# Mutating an antibody Fv against a cyanobacterial ferredoxin

Target, ferredoxin from Cyanobacteriota: MSGISHHLLLCATASKAKCCDPTVGAASWDRLKQLVKQLGLEDPGRAAGIVLRSKADCLRICERGPVLLIWPDGCWYGEVTPERLEPILRQHVIAGEPIEEWLIQRTPMRCNQATAN

Starting Fv: VH: EVQLQESGPSLVKPSQTLSLTCSVTGDSSSNQRWSWIRKFPGNKLEYMGYIKSSTNIYYHPSLKSRISITRDTSKNQHYLQLSSVTTEDTATYYCANETQGYWGEGTLVTVSA VL: DIVLTQSPATLSVTPGDSVSLSCRASQSANEEVHWYQQKSHESPRLLIKYASFRSSGIPSRFSGSGSGTDFTLSINSVETEDFGMYFCQQVQYLPLTFGGGTKLEIK

The two are predicted to dock like this:
Amino acid sequence: MSGISHHLLLCATASKAKCCDPTVGAASWDRLKQLVKQLGLEDPGRAAGIVLRSKADCLRICERGPVLLIWPDGCWYGEVTPERLEPILRQHVIAGEPIEEWLIQRTPMRCNQATAN
Amino acid sequence: EVQLQESGPSLVKPSQTLSLTCSVTGDSSSNQRWSWIRKFPGNKLEYMGYIKSSTNIYYHPSLKSRISITRDTSKNQHYLQLSSVTTEDTATYYCANETQGYWGEGTLVTVSA
Amino acid sequence: DIVLTQSPATLSVTPGDSVSLSCRASQSANEEVHWYQQKSHESPRLLIKYASFRSSGIPSRFSGSGSGTDFTLSINSVETEDFGMYFCQQVQYLPLTFGGGTKLEIK
């Protein structure tokens, strides 16, 4: 199994529509599925590692939805409509350059990895 | 700003082991992929392999029987060993984190009797 | 292994010309192709990453395009400092591979 480069968690399942209209969340989830396939991000042979995606009921950020968390980067995007997904995937996930304008929060990993063998 | 510098002998005899050190200075994040790449006479580049951790190492299949890439995190160095060299291993050797655009200056290693 | 074929092998131009350098992959590399410049006695310099993203500090006259098997590096209005070797690299599948290079030289 190739390594994992990123895990995308999208607040898109609407048992309660706290962060956004459930139809927008569903559309964004459908667009995300389409894009990761189109861009080859789930290909097991991808040298940079595969991209995982999960649909979540609630990520506890109850505003500016749909909300997307990119792990392990700890970058939270707001207002992630279908139109925002492709730029986020191409610029952040693939090219490694977060779109600062669309970030609502950062929660970087606290575990220190620099000196351990 | 991250800086990389290769060091090691410039002349190696056939059948010996080529050993190079890459020293990394400046700010760098953990979990980086540290690569060895060589450029043959005639401008042909070959990706030799990388190390990310003691359990995440890759070697080019054509080199797999002869190559070792290791790392000393306390010294912030990584190492290339290539055994049983021939004159066809004469090249400029680079260490790199090529996805972030960091390359060492390169070191020419000549394999000659 | 993905073989990258760069053309032309040599491109002779006058400063101010606009040029395009080709990189063709033997099988799809999606958008996972980088472009490097290497001048005499220097290490490679990353110009374009992931087919189209300009690396930090790279002048806007450099641009990249393409996906799948056909990739292009464009230089709009070549400057004297741009002469040298240009290499593409695919990073989609191991082993990572480089093209044979295009030499950009003064006419």

All structures and binding outcomes here were predicted from models of the interface, not measured.

## 1. L:Y50D and L:F53V

The first candidate changed two CDR-L2 aromatics (H: and L: mark the Fv's heavy and light chains, each numbered sequentially; target residues have no prefix). L:Y50 lay against I94 and A95, and L:F53 against R90, Q91 and A95. The variant was predicted to be a far worse binder than the starting design, the initial baseline. No reliable complex emerged, perhaps because smaller side chains, one charged, could not cover this helical patch.

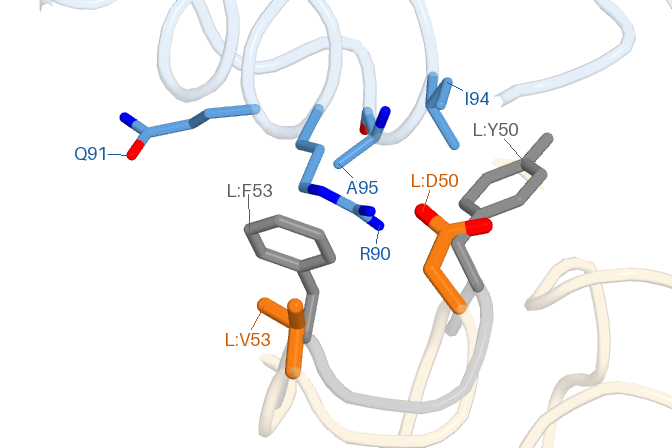
L:Y50D and L:F53V near R90, Q91, I94 and A95, with old side chains gray, new ones orange and target residues blue. Only one of the repeated predictions is pictured each time, with dashes for its possible hydrogen bonds; the text goes by what most predictions agree on, which may be fewer bonds.

## 2. L:Y93E

In CDR-L3, L:Y93 hydrogen-bonded to D43 and rested on D43 and G45. Glutamate left predicted binding about the same, so the baseline stayed. It only grazed G45 and A47, suggesting that the tyrosine's contacts were dispensable in this background.

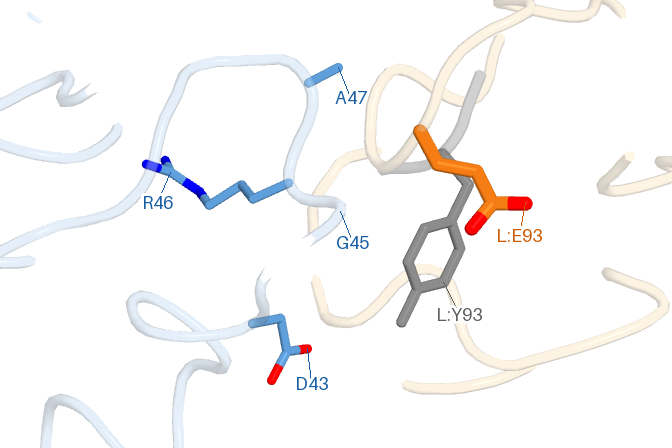
L:Y93E near D43, G45, R46 and A47.

## 3. H:N31D and L:F53W

H:N31 in CDR-H1 had no consistent contact, while L:F53 covered R90, Q91 and A95. These mutations were expected to make binding far weaker. The complex could not be modelled with confidence. Tryptophan may have been too bulky, though the new heavy-chain charge could also have mattered.

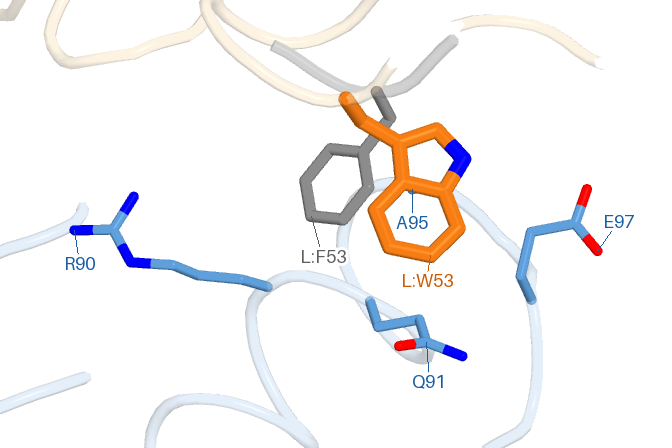
L:F53W near R90, Q91, A95 and E97.

## 4. H:S30R and L:N30T

H:S30 made no regular contact, and L:N30 in CDR-L1 brushed L39 and G40. With both mutations, the Fv was expected to bind about as tightly, and neither was kept. H:R30 reached N112 and L:T30 settled against L39, apparently to little net effect.

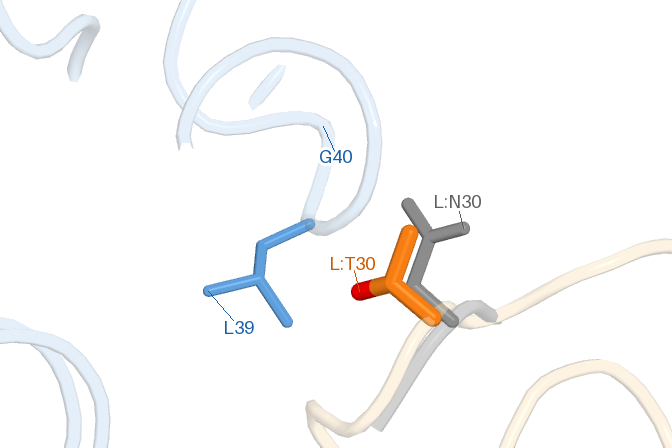
L:N30T near L39 and G40.

## 5. H:Q100K and L:N30Y

H:Q100 in CDR-H3 had no lasting contact, and L:N30 only skimmed L39 and G40. The pair appeared highly beneficial to predicted binding and became the baseline. L:Y30 packed against L39 and G40 and hydrogen-bonded to D43, while L:Q92 gained contact with R46. The ring's wider coverage was the likelier cause, since H:K100 still made no stable contact, but neither mutation was tested alone.

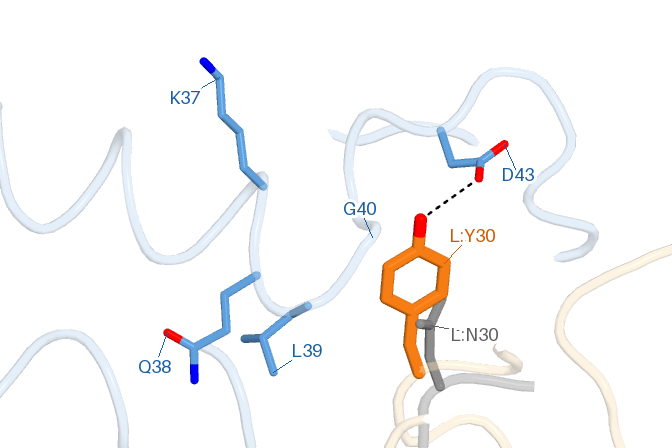
L:N30Y near K37, Q38, L39, G40 and D43.

## 6. L:Y30S and L:Y93F

Both tyrosines hydrogen-bonded to D43, with L:Y30 also covering L39 and G40, and L:Y93 covering D43 and G45. For predicted binding, this combination was strongly detrimental. L:S30 kept only L39, while L:F93 touched D43, G45 and R46. The Fv shifted, gaining some contacts but separating L:F53 from R90 and L:Q92 from R46. Losing the ring at L:30 and both hydroxyl bonds to D43 may have unsettled it.

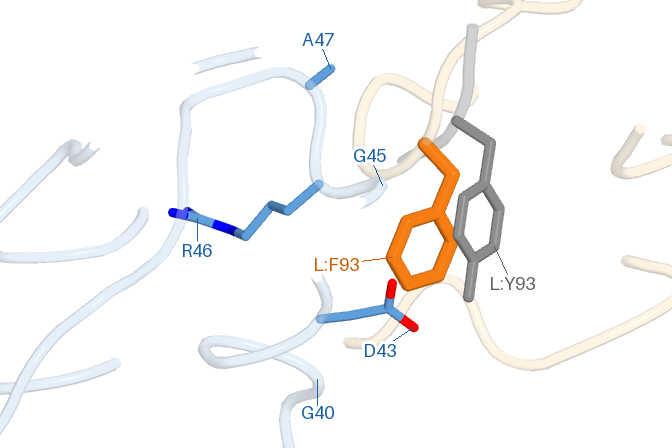
L:Y93F near G40, D43, G45, R46 and A47.

## 7. H:S29I and L:Q92R

H:S29 in CDR-H1 had no persistent contact. L:Q92 in CDR-L3 lay against R46 and shared a backbone hydrogen bond with A47. This variant was a better predicted binder, and both mutations entered the baseline.

L:R92 retained those contacts, packed against G40, hydrogen-bonded to the backbone of L39 and G40, and formed a salt bridge with D43. L:E31 gained I94, while L:Y30 lost its D43 bond. Arginine's reach probably outweighed having its charge near R46, although a contribution from H:I29, which made no steady contact, could not be excluded.

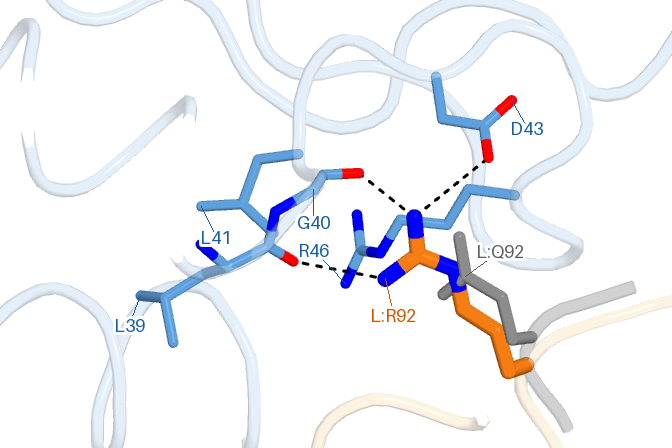
L:Q92R near L39, G40, L41, D43 and R46.

## 8. L:Y30W and L:Y93W

L:Y30 now covered Q38, L39 and G40, and L:Y93 still bonded to D43 and touched G45. Two tryptophans sharply worsened predicted binding. They packed against the same residues, but L:W93 made no hydrogen bond to D43, L:R92 lost its salt bridge and L39 bond, and L:E31 left I94. The larger rings may have crowded their neighbours.

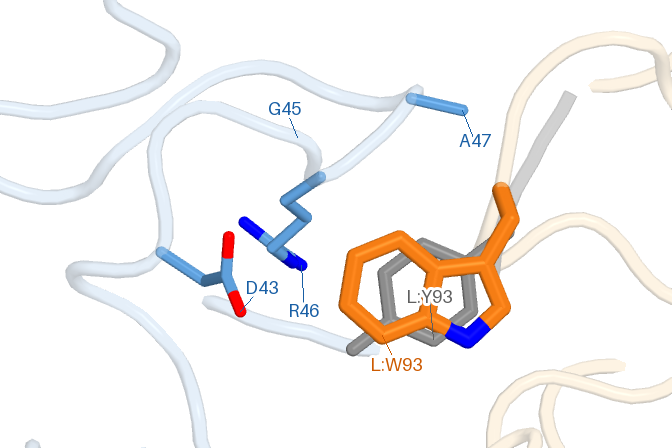
L:Y93W near D43, G45, R46 and A47.

## 9. L:V91F

L:V91 in CDR-L3 made only glancing contact with A47. Phenylalanine was expected to make binding much weaker. It merely grazed A47 and A48, and L:E31 lost I94. These small contact changes did not explain so large a drop.

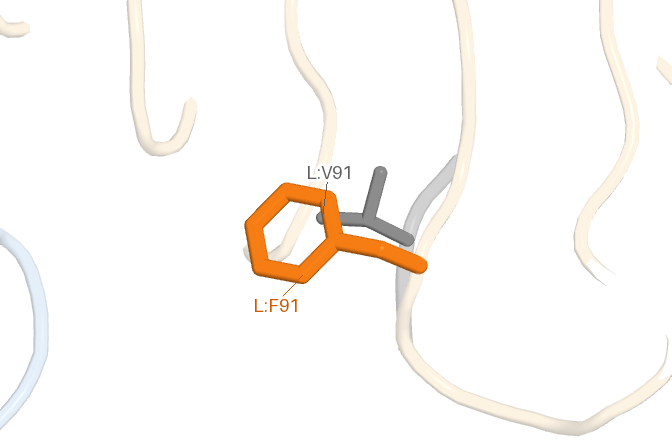
L:V91F, with no target residue close enough to be drawn.

## 10. L:E32W and L:F53Q

L:E32 in CDR-L1 formed a salt bridge with R46, and L:F53 sat on R90, Q91 and A95. With these mutations, the Fv was expected to bind far less tightly. The model gave no trustworthy arrangement. Losing either the charge pair or the aromatic packing could have been responsible.

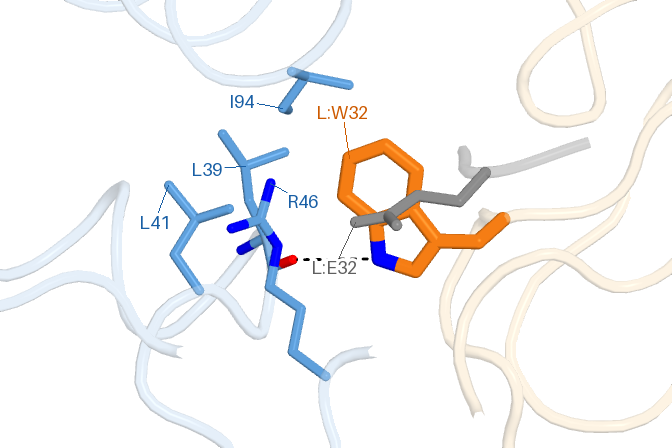
L:E32W near L39, L41, R46 and I94.

## 11. L:E32Y and L:Y93N

This candidate replaced R46's salt-bridge partner, L:E32, along with L:Y93, which contacted D43 and G45. The pair appeared severely detrimental to predicted binding, again with no dependable complex. Since L:93 had tolerated glutamate earlier, the lost salt bridge was the stronger suspect.

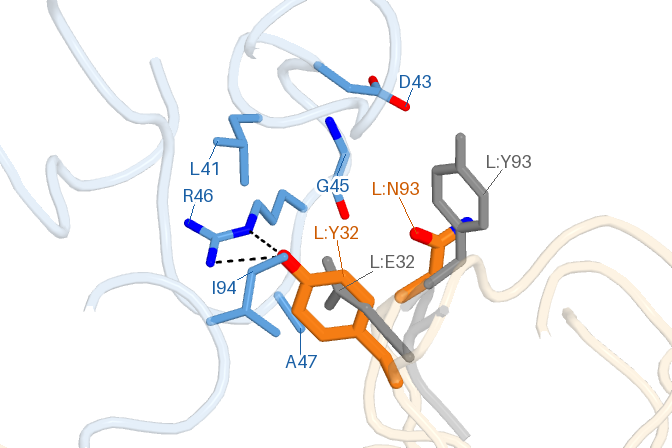
L:E32Y and L:Y93N near L41, D43, G45, R46, A47 and I94.

## 12. L:R92W

L:R92 bonded to the backbone of L39, G40 and A47, paired with D43 and packed against G40 and R46. For predicted binding, tryptophan was detrimental. It touched D43 and R46 and kept the A47 bond, but lost the salt bridge and the contacts with L39 and G40. L:Y93 also left D43, suggesting that the double ring fitted poorly.

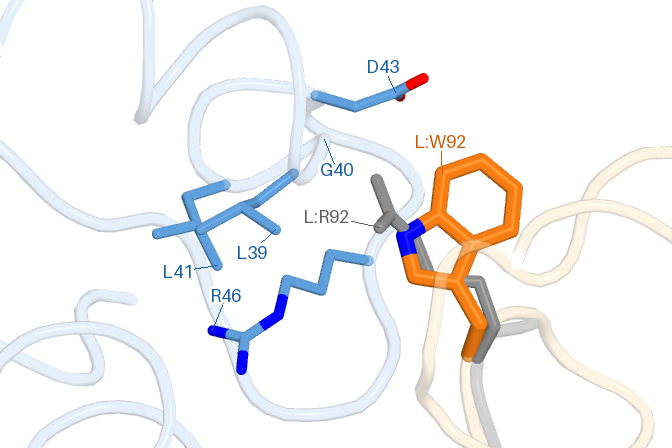
L:R92W near L39, G40, L41, D43 and R46.

## 13. L:R92F

Phenylalanine replaced the same arginine, with its D43 salt bridge and backbone bonds. The variant was a better predicted binder and became the baseline. L:F92 packed against G40, D43 and R46 and retained the A47 backbone bond. L:E31 moved from I94 to L39, and L:E32 picked up I94. A single neutral ring probably filled this space without tryptophan's bulk or arginine's repulsion from R46.

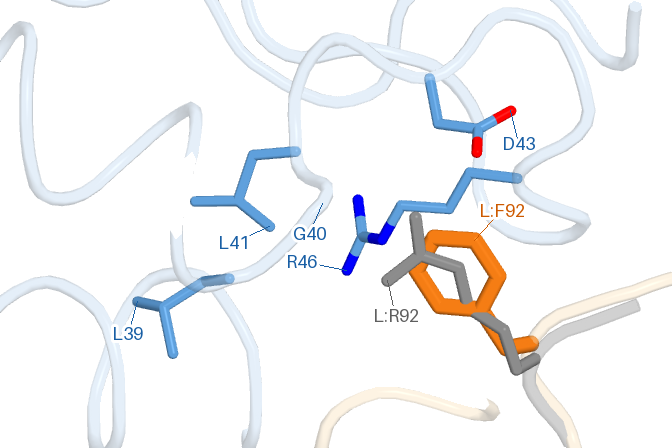
L:R92F near L39, G40, L41, D43 and R46.

## 14. L:Y30R and L:Y93I

L:Y30 spanned Q38, L39 and G40, while L:Y93 engaged D43 and G45. Changing both worsened predicted binding. L:R30 hydrogen-bonded to the Q38 backbone and still touched L39 and G40, but L:I93 kept only G45, and L:E31 lost L39. The new bond apparently did not compensate for removing both rings.

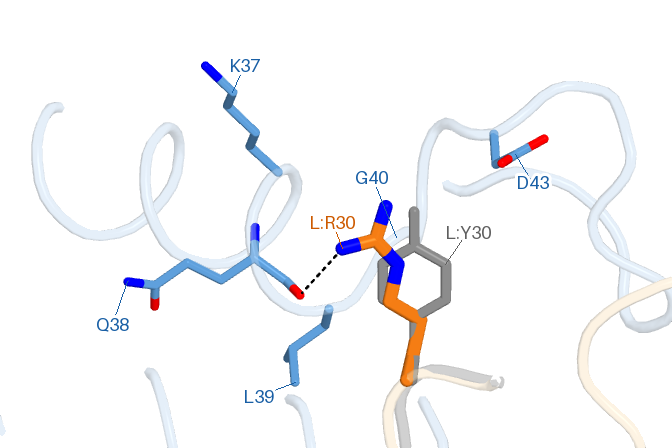
L:Y30R near K37, Q38, L39, G40 and D43.

## 15. L:F92Q

L:F92 lay across G40, D43 and R46, with its backbone bonded to A47. Restoring the original glutamine was expected to weaken binding. Only the R46 and A47 contacts survived, and L:E32 lost I94. Although L:Y30 regained its D43 bond, phenylalanine's packing seemed to be worth more.

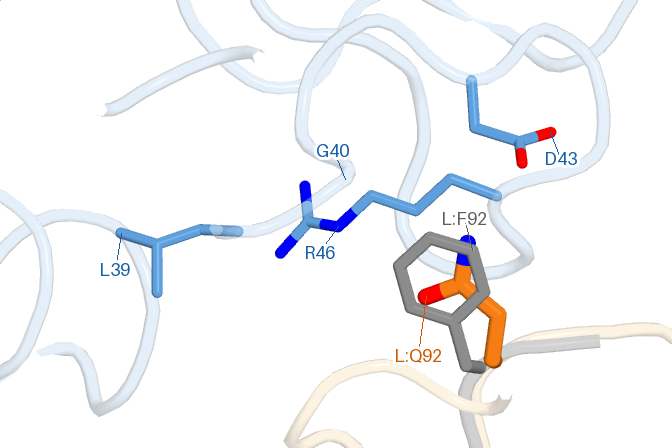
L:F92Q near L39, G40, D43 and R46.

## 16. L:Y50F

L:Y50 rested on I94 and A95. With phenylalanine, the Fv was expected to bind about as tightly, and the baseline kept tyrosine. The contacts were unchanged, suggesting that the hydroxyl added little on this nonpolar patch.

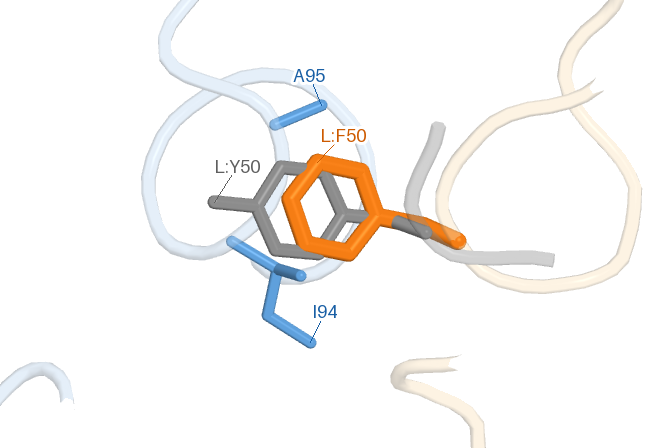
L:Y50F near I94 and A95.

## 17. L:Y30S and L:F92Y

L:Y30 covered Q38, L39 and G40, and L:F92 covered G40, D43 and R46. These mutations appeared highly detrimental to predicted binding. L:S30 made only a hydrogen bond to the L39 backbone. L:Y92 bonded to the G40 backbone and kept its G40, R46 and A47 contacts, but left D43. Lost packing was the likely cause, though the two effects could not be separated.

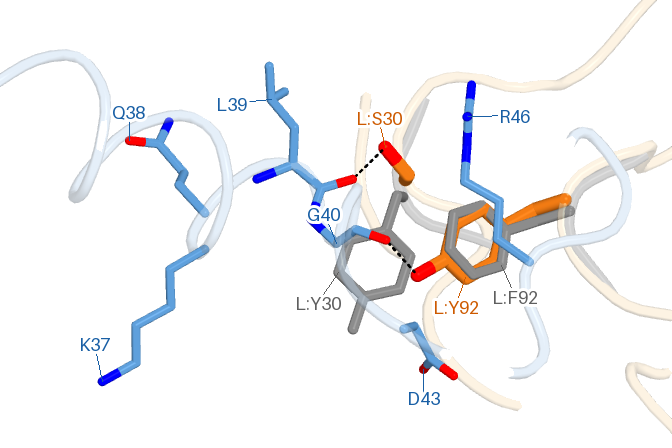
L:F92Y and L:Y30S near K37, Q38, L39, G40, D43 and R46.

## What the predictions favored

Candidate 13 was the best overall, with a confidently modelled interface and far better predicted binding than the start. It carried H:S29I, H:Q100K, L:N30Y and L:Q92F.

Final Fv: VH: EVQLQESGPSLVKPSQTLSLTCSVTGDSISNQRWSWIRKFPGNKLEYMGYIKSSTNIYYHPSLKSRISITRDTSKNQHYLQLSSVTTEDTATYYCANETKGYWGEGTLVTVSA VL: DIVLTQSPATLSVTPGDSVSLSCRASQSAYEEVHWYQQKSHESPRLLIKYASFRSSGIPSRFSGSGSGTDFTLSINSVETEDFGMYFCQQVFYLPLTFGGGTKLEIK

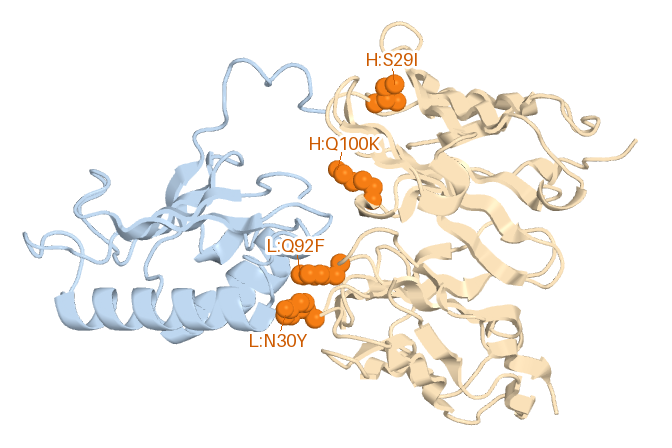
The final complex, with the target pale blue, the Fv pale orange and side chains that differ from the start as orange spheres.

The light chain carried the interface. Along the target's Q38–A47 stretch, the predictions favored single aromatic rings: tyrosine at L:30 over Q38, L39 and G40, and phenylalanine at L:92 over G40, D43 and R46. The L:92 backbone bonded to A47, which L:L94 also touched. L:Y93 bonded to D43, although glutamate was tolerated there early on.

On the target's R90–A95 helix, they favored tyrosine or phenylalanine at L:50 and phenylalanine at L:53, with L:S52 hydrogen-bonding to R90. Complementary charges completed the site: L:E31 with R90, L:E32 with R46 and L:K49 with E97.

The clearest things to avoid were phenylalanine at L:91 and tryptophan or glutamine at L:92, each tested alone. The predictions also disfavored replacing L:E32 or L:F53, shrinking L:Y30 to serine, and placing tryptophans at L:30 and L:93, though that evidence came only from paired mutations.